Fitting a nanobody to an archaeal eL8/eL30-type domain

How can a binder grip a surface where acidic, basic and nonpolar side chains lie close together? Burying a charge costs it its water, so each polar group needs a partner, while each nonpolar patch needs a cover of matching shape. Our example is an archaeal protein containing a ribosomal protein eL8/eL30/eS12/Gadd45 domain, and the binder is a nanobody. Every structure here is computed, and the effect of each change is inferred from the predicted interface rather than measured.

The target sequence: MPEASQLAKILKDSMKGGKYLLGAKEVVSGMKGSRVILCTKSLPPRLGARVRSEAQRQEVPVVDLKATSSELARMLGRPFRVSVIALRSLGENELKQLQR

The starting nanobody: QVQLQESGGGTVQPGGSLKLSCSAAPEFMSSLKTVGWFRQAPGQEREFVAGIILDSGSTYYADSVKGRFTISRDNAMNAVYLQMNSVKAEDTAVYYCAAMRLYFRSGKASRYLYWGQGTQVTVSS

Modelled complex:
Amino acid sequence: MPEASQLAKILKDSMKGGKYLLGAKEVVSGMKGSRVILCTKSLPPRLGARVRSEAQRQEVPVVDLKATSSELARMLGRPFRVSVIALRSLGENELKQLQR
Amino acid sequence: QVQLQESGGGTVQPGGSLKLSCSAAPEFMSSLKTVGWFRQAPGQEREFVAGIILDSGSTYYADSVKGRFTISRDNAMNAVYLQMNSVKAEDTAVYYCAAMRLYFRSGKASRYLYWGQGTQVTVSS
């Protein structure tokens, strides 16, 4: 798993231009065509199962992050917890880095 | 340092069976999301054989092995197996266990970040 600073850089670069979705509901309903789904360890099991089931159907890779939803929110500068992100733009090298 | 280790390779007659194992330390295995088997015959490119999504148990196969090979997981043994039945001369190859930390069905070797050293399977006629 990438270190927090590396994850923050990947997110900052990949979320430019609004090419992302935040939240389990938005991700489940809108993930088609996304490059990767990132799930925090704070994601409740039932929601995680829904995300992974839809991701399998839409053929979108899913990564489990070590970060909590609060840590992710701070990383993104958001005033609310973020449990799931879909990135619609991501390079192959960045996808490999997310697996490390 | 090798994190995945294959075993079970050897010589088998056409039509016979052989079972390959892929194992890892429990902590490393628990971090993986998808495991696949690849093979490489002399003079050929590495090709996908079979894969399994570890959490769901969902499996997928190359067309050339469907119905003959089965990939499975043993949670208690921290191992993934490839059961090879009805083997053919064309199955002769070095078999590699590979893994990724993505929940993703893929036959592309470039998606798999972790690799074993390989085990030889020889189908002798």

Numbering runs sequentially along each chain, with no antibody scheme. The binder's CDR3 loop makes most of the contacts, along a target strand (Val62 to Asp64), the loop before it, and helices bearing Arg52 and Gln99. Each variant is made from the best design so far, the working design, and compared with it.

We begin with R105Y, in CDR3, where the binder's arginine rests against target Gln56. According to the prediction, the change makes the binder far worse at holding the target. No reliable pose emerges, so we can only suppose that a stiff ring substitutes poorly for a flexible cation.

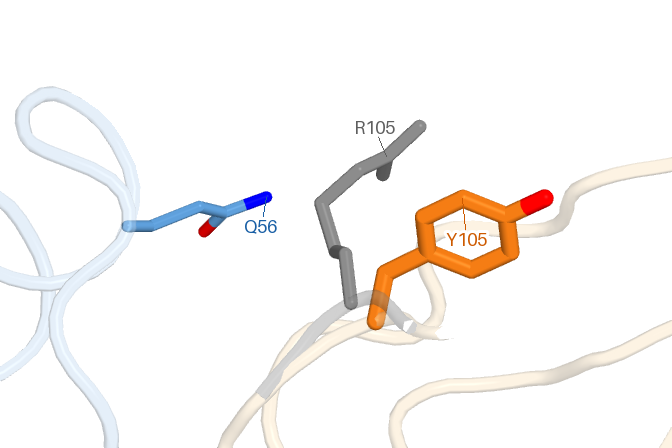
R105Y near Gln56, with the old side chain gray, the new one orange and target residues blue. Each close-up shows one of several predicted models, with close polar atoms joined by dashes; some don't hold up in repeat predictions, and the text doesn't count them.

R101N replaces a CDR3 arginine that lies against target Gln99 and hydrogen bonds to the backbone of Gln99 and Arg100. Following this change, the modelled complex is much less stable. Its geometry is uncertain, but asparagine plausibly falls short of those backbone groups.

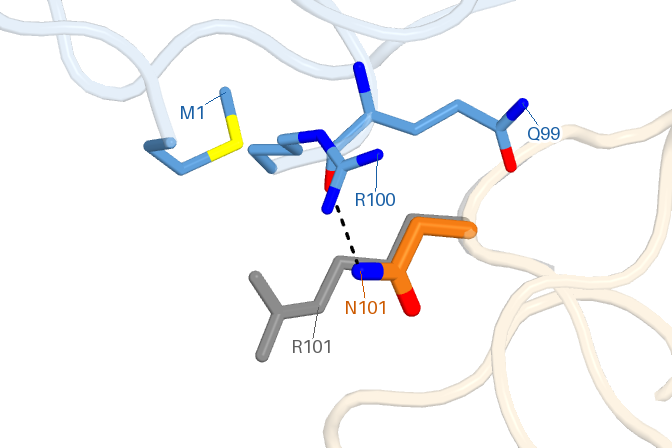
R101N with target Met1, Gln99 and Arg100.

R105N returns to the arginine beside target Gln56. With asparagine included, the binder is expected to underperform the working design badly. Again there is no dependable pose. Arginine's length or charge may matter, though its single contact hardly explains so large a loss.

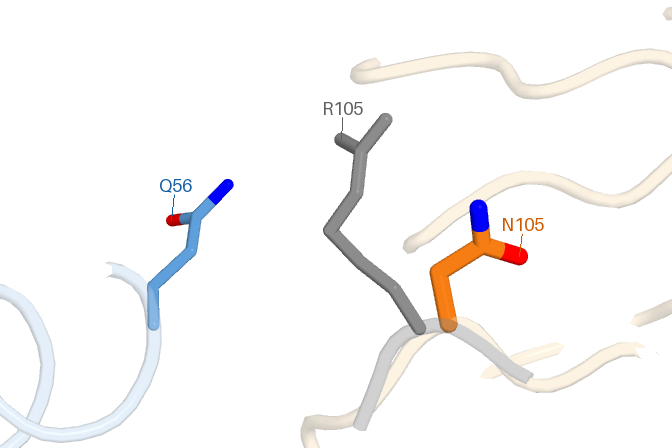
R105N beside target Gln56.

D55E lengthens a CDR2 aspartate that has no steady contact with the target. The prediction is that the binder holds the target better. Glu55 lies against target Arg52 and forms a salt bridge, so the extra methylene probably supplies the necessary reach. That apparently outweighs the costs: Glu55 is near target Asp64, binder Lys33 is now near Arg52, and binder Tyr103 loses its hydrogen bond to Asp64. D55E joins the working design.

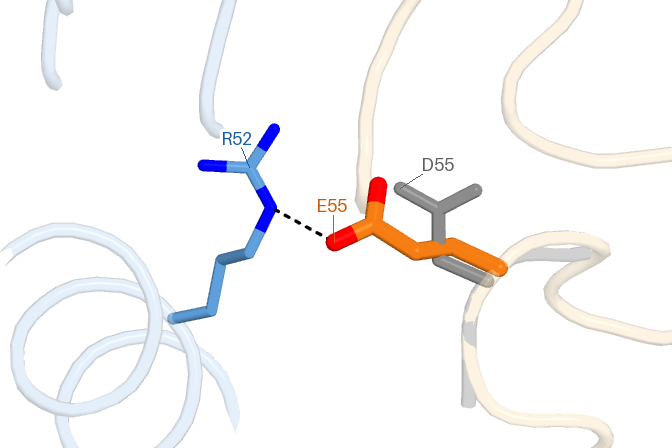
D55E with target Arg52.

Y103H alters a CDR3 tyrosine that packs against target Arg52 and Val62 and pairs with Val62 through a backbone hydrogen bond. After the change, the computed complex is far less stable. No convincing pose remains; a smaller, more polar ring presumably covers this patch poorly.

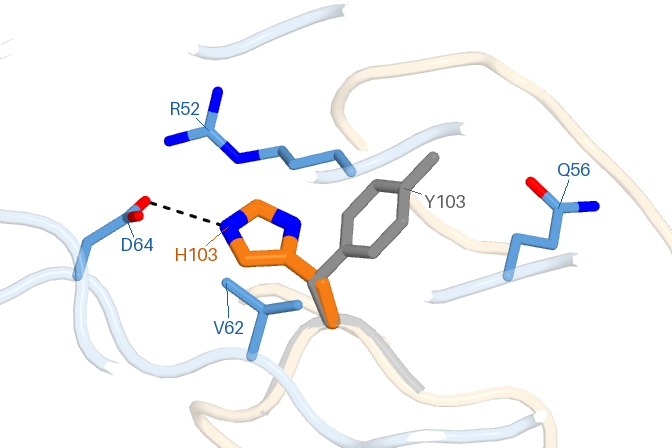
Y103H among target Arg52, Gln56, Val62 and Asp64.

F104Y adds a hydroxyl to the CDR3 ring lying on target Glu59, Val60 and Pro61. As long as it is present, the binder is predicted to trail the working design. Tyrosine touches the same residues, so the contacts do not explain the loss. Perhaps the hydroxyl sheds water without finding a partner.

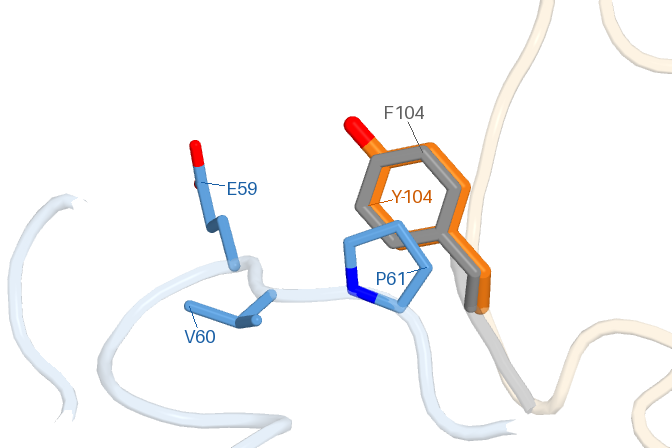
F104Y against target Glu59, Val60 and Pro61.

Y103D puts an acid in place of the ring on target Arg52 and Val62. According to the prediction, the binder's hold becomes far worse. There is no trustworthy pose, and any attraction to Arg52 seemingly cannot replace the ring's packing.

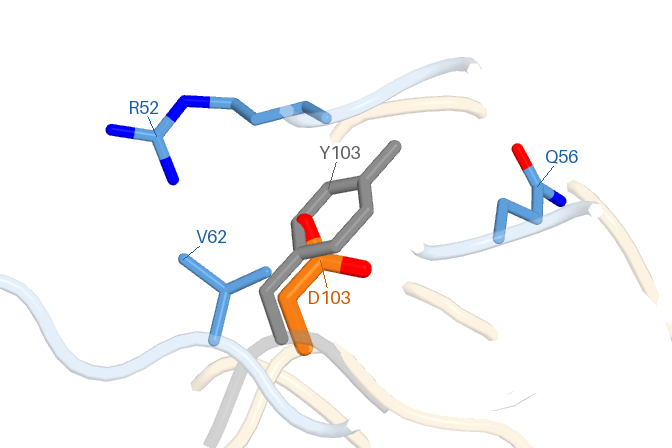
Y103D with target Arg52, Gln56 and Val62.

Y103F removes only the hydroxyl from that same ring on Arg52 and Val62. Following this change, the modelled complex is more stable. Phenylalanine keeps both the packing and the backbone hydrogen bond. The hydroxyl had already lost its bond to target Asp64, so removing it probably spares the cost of an unpartnered polar group. Y103F is carried forward.

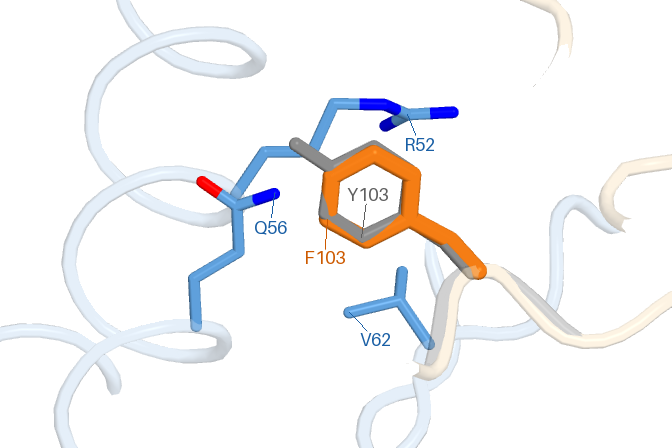
Y103F with target Arg52, Gln56 and Val62.

M100T changes a CDR3 methionine that only grazes target Gln99. With threonine there, the binder is expected to fall far behind the working design. No reliable pose is found, and so faint a contact cannot explain this. Methionine may support the loop's shape.

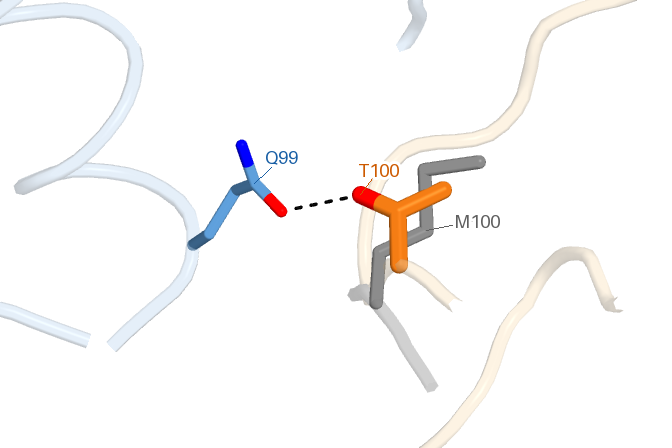
M100T near target Gln99.

E55G deletes the binder side chain that forms the salt bridge with target Arg52. The prediction makes this variant much worse at holding the target. Glycine has no steady contact, and although binder Lys33 no longer sits near Arg52, that relief seems small beside the lost ion pair.

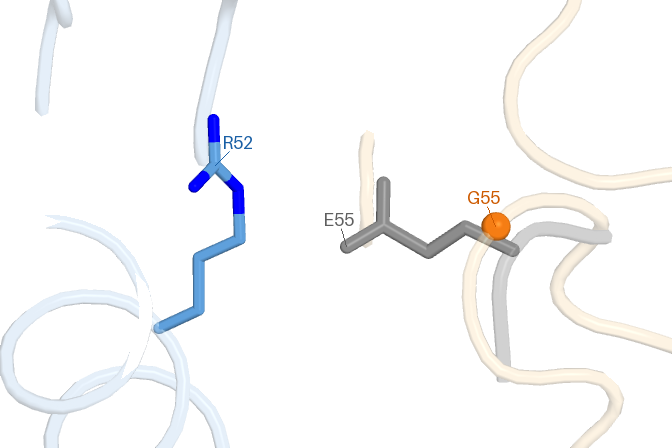
E55G with target Arg52.

L113R places a charge where a CDR3 leucine leans on target Gln99. Following the change, the computed complex is far less stable. The pose is unresolved, but repulsion from nearby target Lys96 and Arg100 is a reasonable guess.

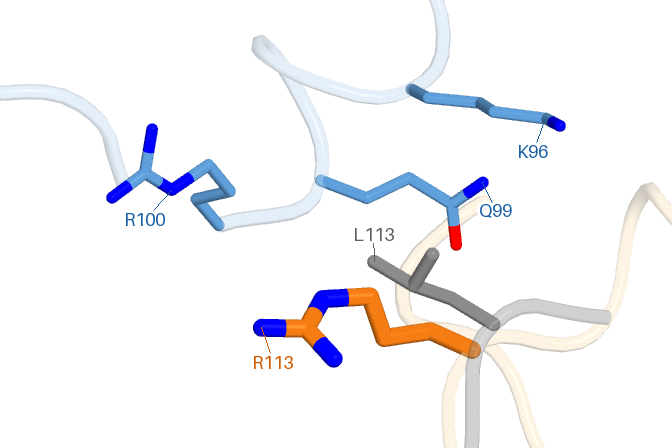
L113R near target Lys96, Gln99 and Arg100.

R101Y swaps in a ring for the binder arginine bonded to the backbone of target Gln99 and Arg100. As long as it is included, the binder is predicted to underperform severely. Like asparagine, tyrosine gives no credible pose, suggesting that bulk cannot replace a long, charged hydrogen bond donor.

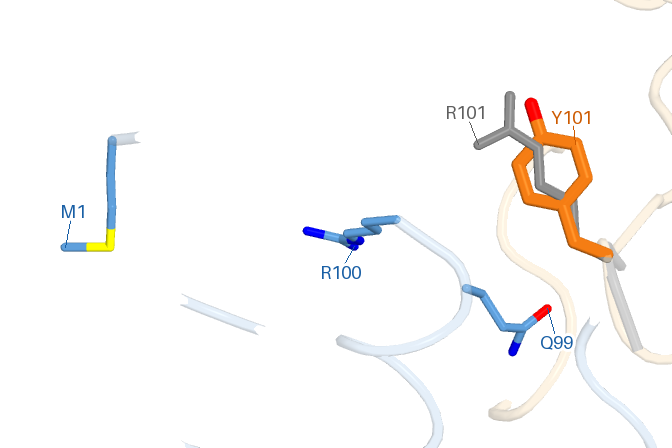
R101Y with target Met1, Gln99 and Arg100.

F103W enlarges the binder ring on target Arg52 and Val62. According to the prediction, the binder holds the target less well. Tryptophan keeps the existing contacts and also reaches target Gln56, so more contact need not mean a better fit. The site seems to suit a plain six-membered ring best.

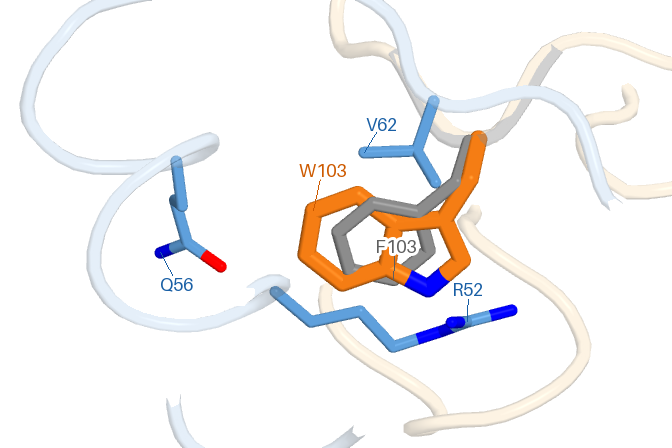
F103W with target Arg52, Gln56 and Val62.

E55L puts a nonpolar side chain in place of the glutamate paired with target Arg52. After this change, the modelled complex is much less stable. Leucine still touches Arg52 but cannot form a salt bridge. Taken with aspartate and glycine, this suggests that the position needs both reach and negative charge.

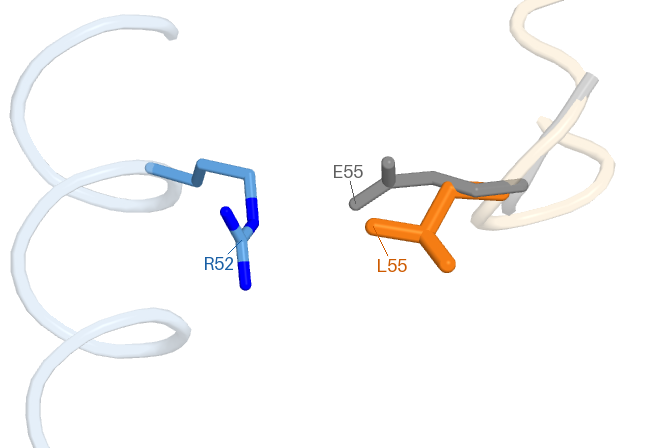
E55L against target Arg52.

L113T shortens the binder leucine resting on target Gln99. With this change, the binder is expected to lag far behind the working design. No dependable pose results. Since arginine also fares badly, leucine's nonpolar bulk may be what matters.

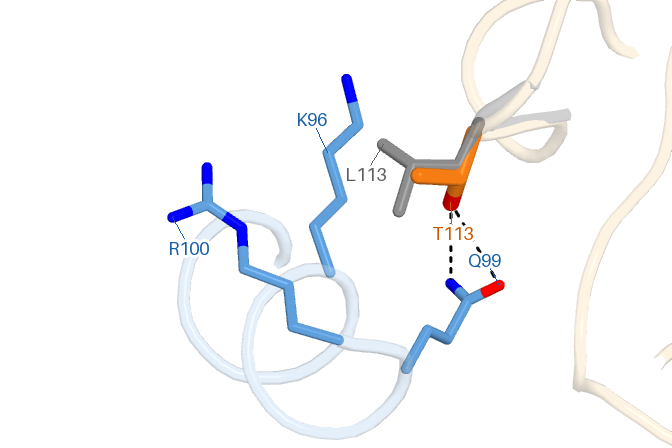
L113T near target Lys96, Gln99 and Arg100.

F104M trades the ring on target Glu59, Val60 and Pro61 for a flexible chain. The prediction leaves the binder about as good at holding the target. Methionine touches only Pro61, hinting that nonpolar cover of the proline counts most. The working design keeps phenylalanine.

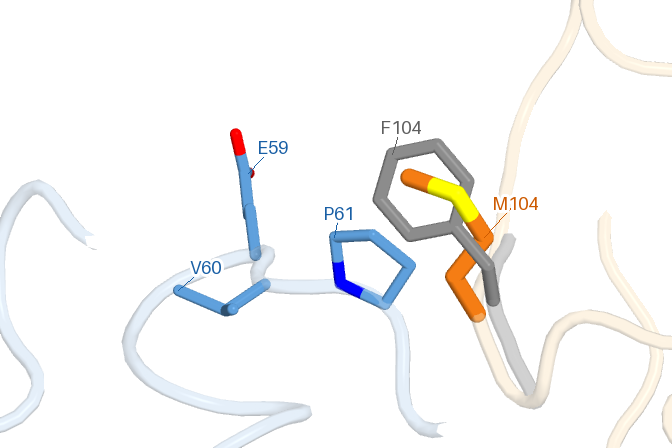
F104M with target Glu59, Val60 and Pro61.

K33R changes the CDR1 lysine that forms a salt bridge with target Asp64 and sits near target Arg52. Following the change, the computed complex is less stable. Arginine keeps the bridge and is no longer close to Arg52, but binder Leu102 loses contact with target Pro61. The larger group may nudge CDR3 out of place.

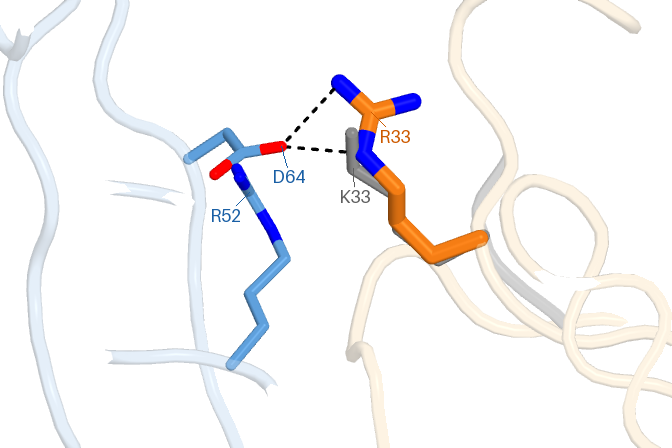
K33R with target Arg52 and Asp64.

L102F enlarges the CDR3 leucine nestled against target Pro61, Leu95 and Gln99. As long as phenylalanine is there, the binder is predicted to underperform by a wide margin. No reliable pose forms, perhaps because the rigid ring is too big for this hollow.

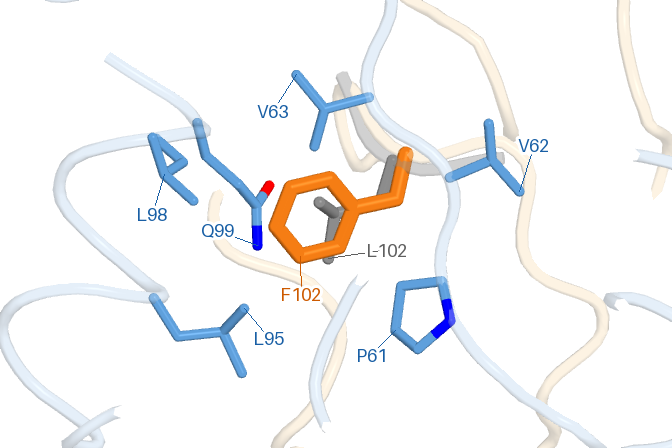
L102F among target Pro61, Val62, Val63, Leu95, Leu98 and Gln99.

R111L replaces a CDR3 arginine that forms a salt bridge with target Glu92 and hydrogen bonds through its backbone to target Gln99. According to the prediction, the binder holds the target better. Leucine keeps the backbone bond and packs against Glu92, which gains a salt bridge from binder Lys108 and a hydrogen bond from binder Ser110. Binder Arg105 regains contact with Gln56, while Arg101 loses its bonds to the target backbone and Leu102 leaves Pro61. The loop seems to resettle, so the benefit may come from that rearrangement as much as from leucine itself. R111L is kept.

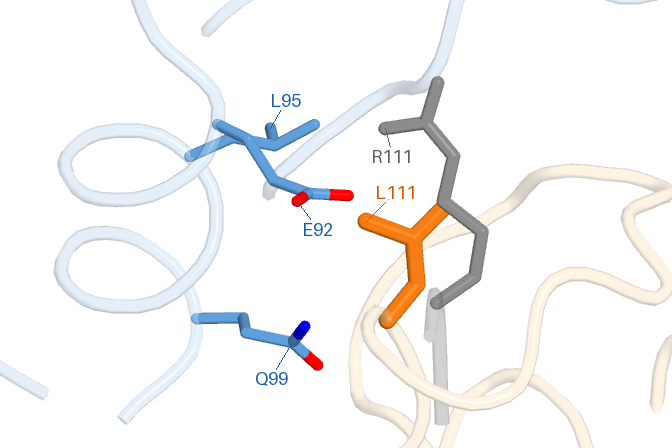
R111L with target Glu92, Leu95 and Gln99.

The best design overall combines D55E, Y103F and R111L. It is predicted to bind far better than the starting nanobody, with a confidently modelled interface.

Its sequence: QVQLQESGGGTVQPGGSLKLSCSAAPEFMSSLKTVGWFRQAPGQEREFVAGIILESGSTYYADSVKGRFTISRDNAMNAVYLQMNSVKAEDTAVYYCAAMRLFFRSGKASLYLYWGQGTQVTVSS

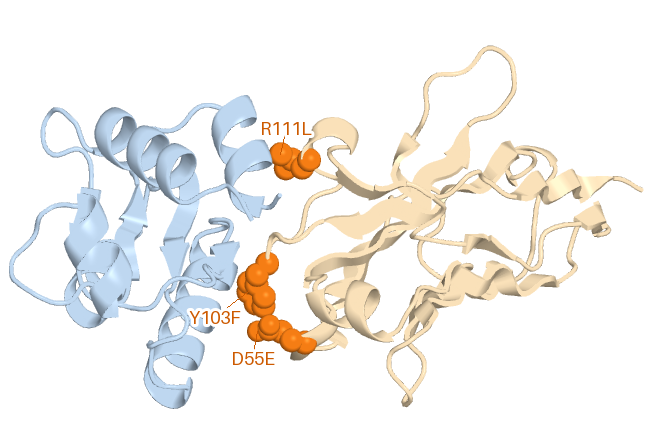
The final complex, with the target pale blue, the binder pale orange and the changed side chains as orange spheres.

What does this target want? The predictions favor a mostly nonpolar CDR3 core: Leu102 against target Leu95 and Gln99, Phe103 on Arg52 and Val62 with its backbone paired to the strand, phenylalanine or methionine at 104 over Pro61, and leucines at 111 and 113 along the helix bearing Gln99. Around this core they favor charges that reach their partners, with binder Glu55 meeting Arg52, Lys33 meeting Asp64, and Lys108, helped by Ser110, meeting Glu92. They also favor keeping binder Met100, Arg101 and Arg105, although the contacts only partly explain why.

The changes to avoid, on these predictions, are larger side chains at 33, 102 and 103, unpartnered ring hydroxyls at 103 and 104, polar replacements at 103 and 113, and a short or uncharged residue at 55.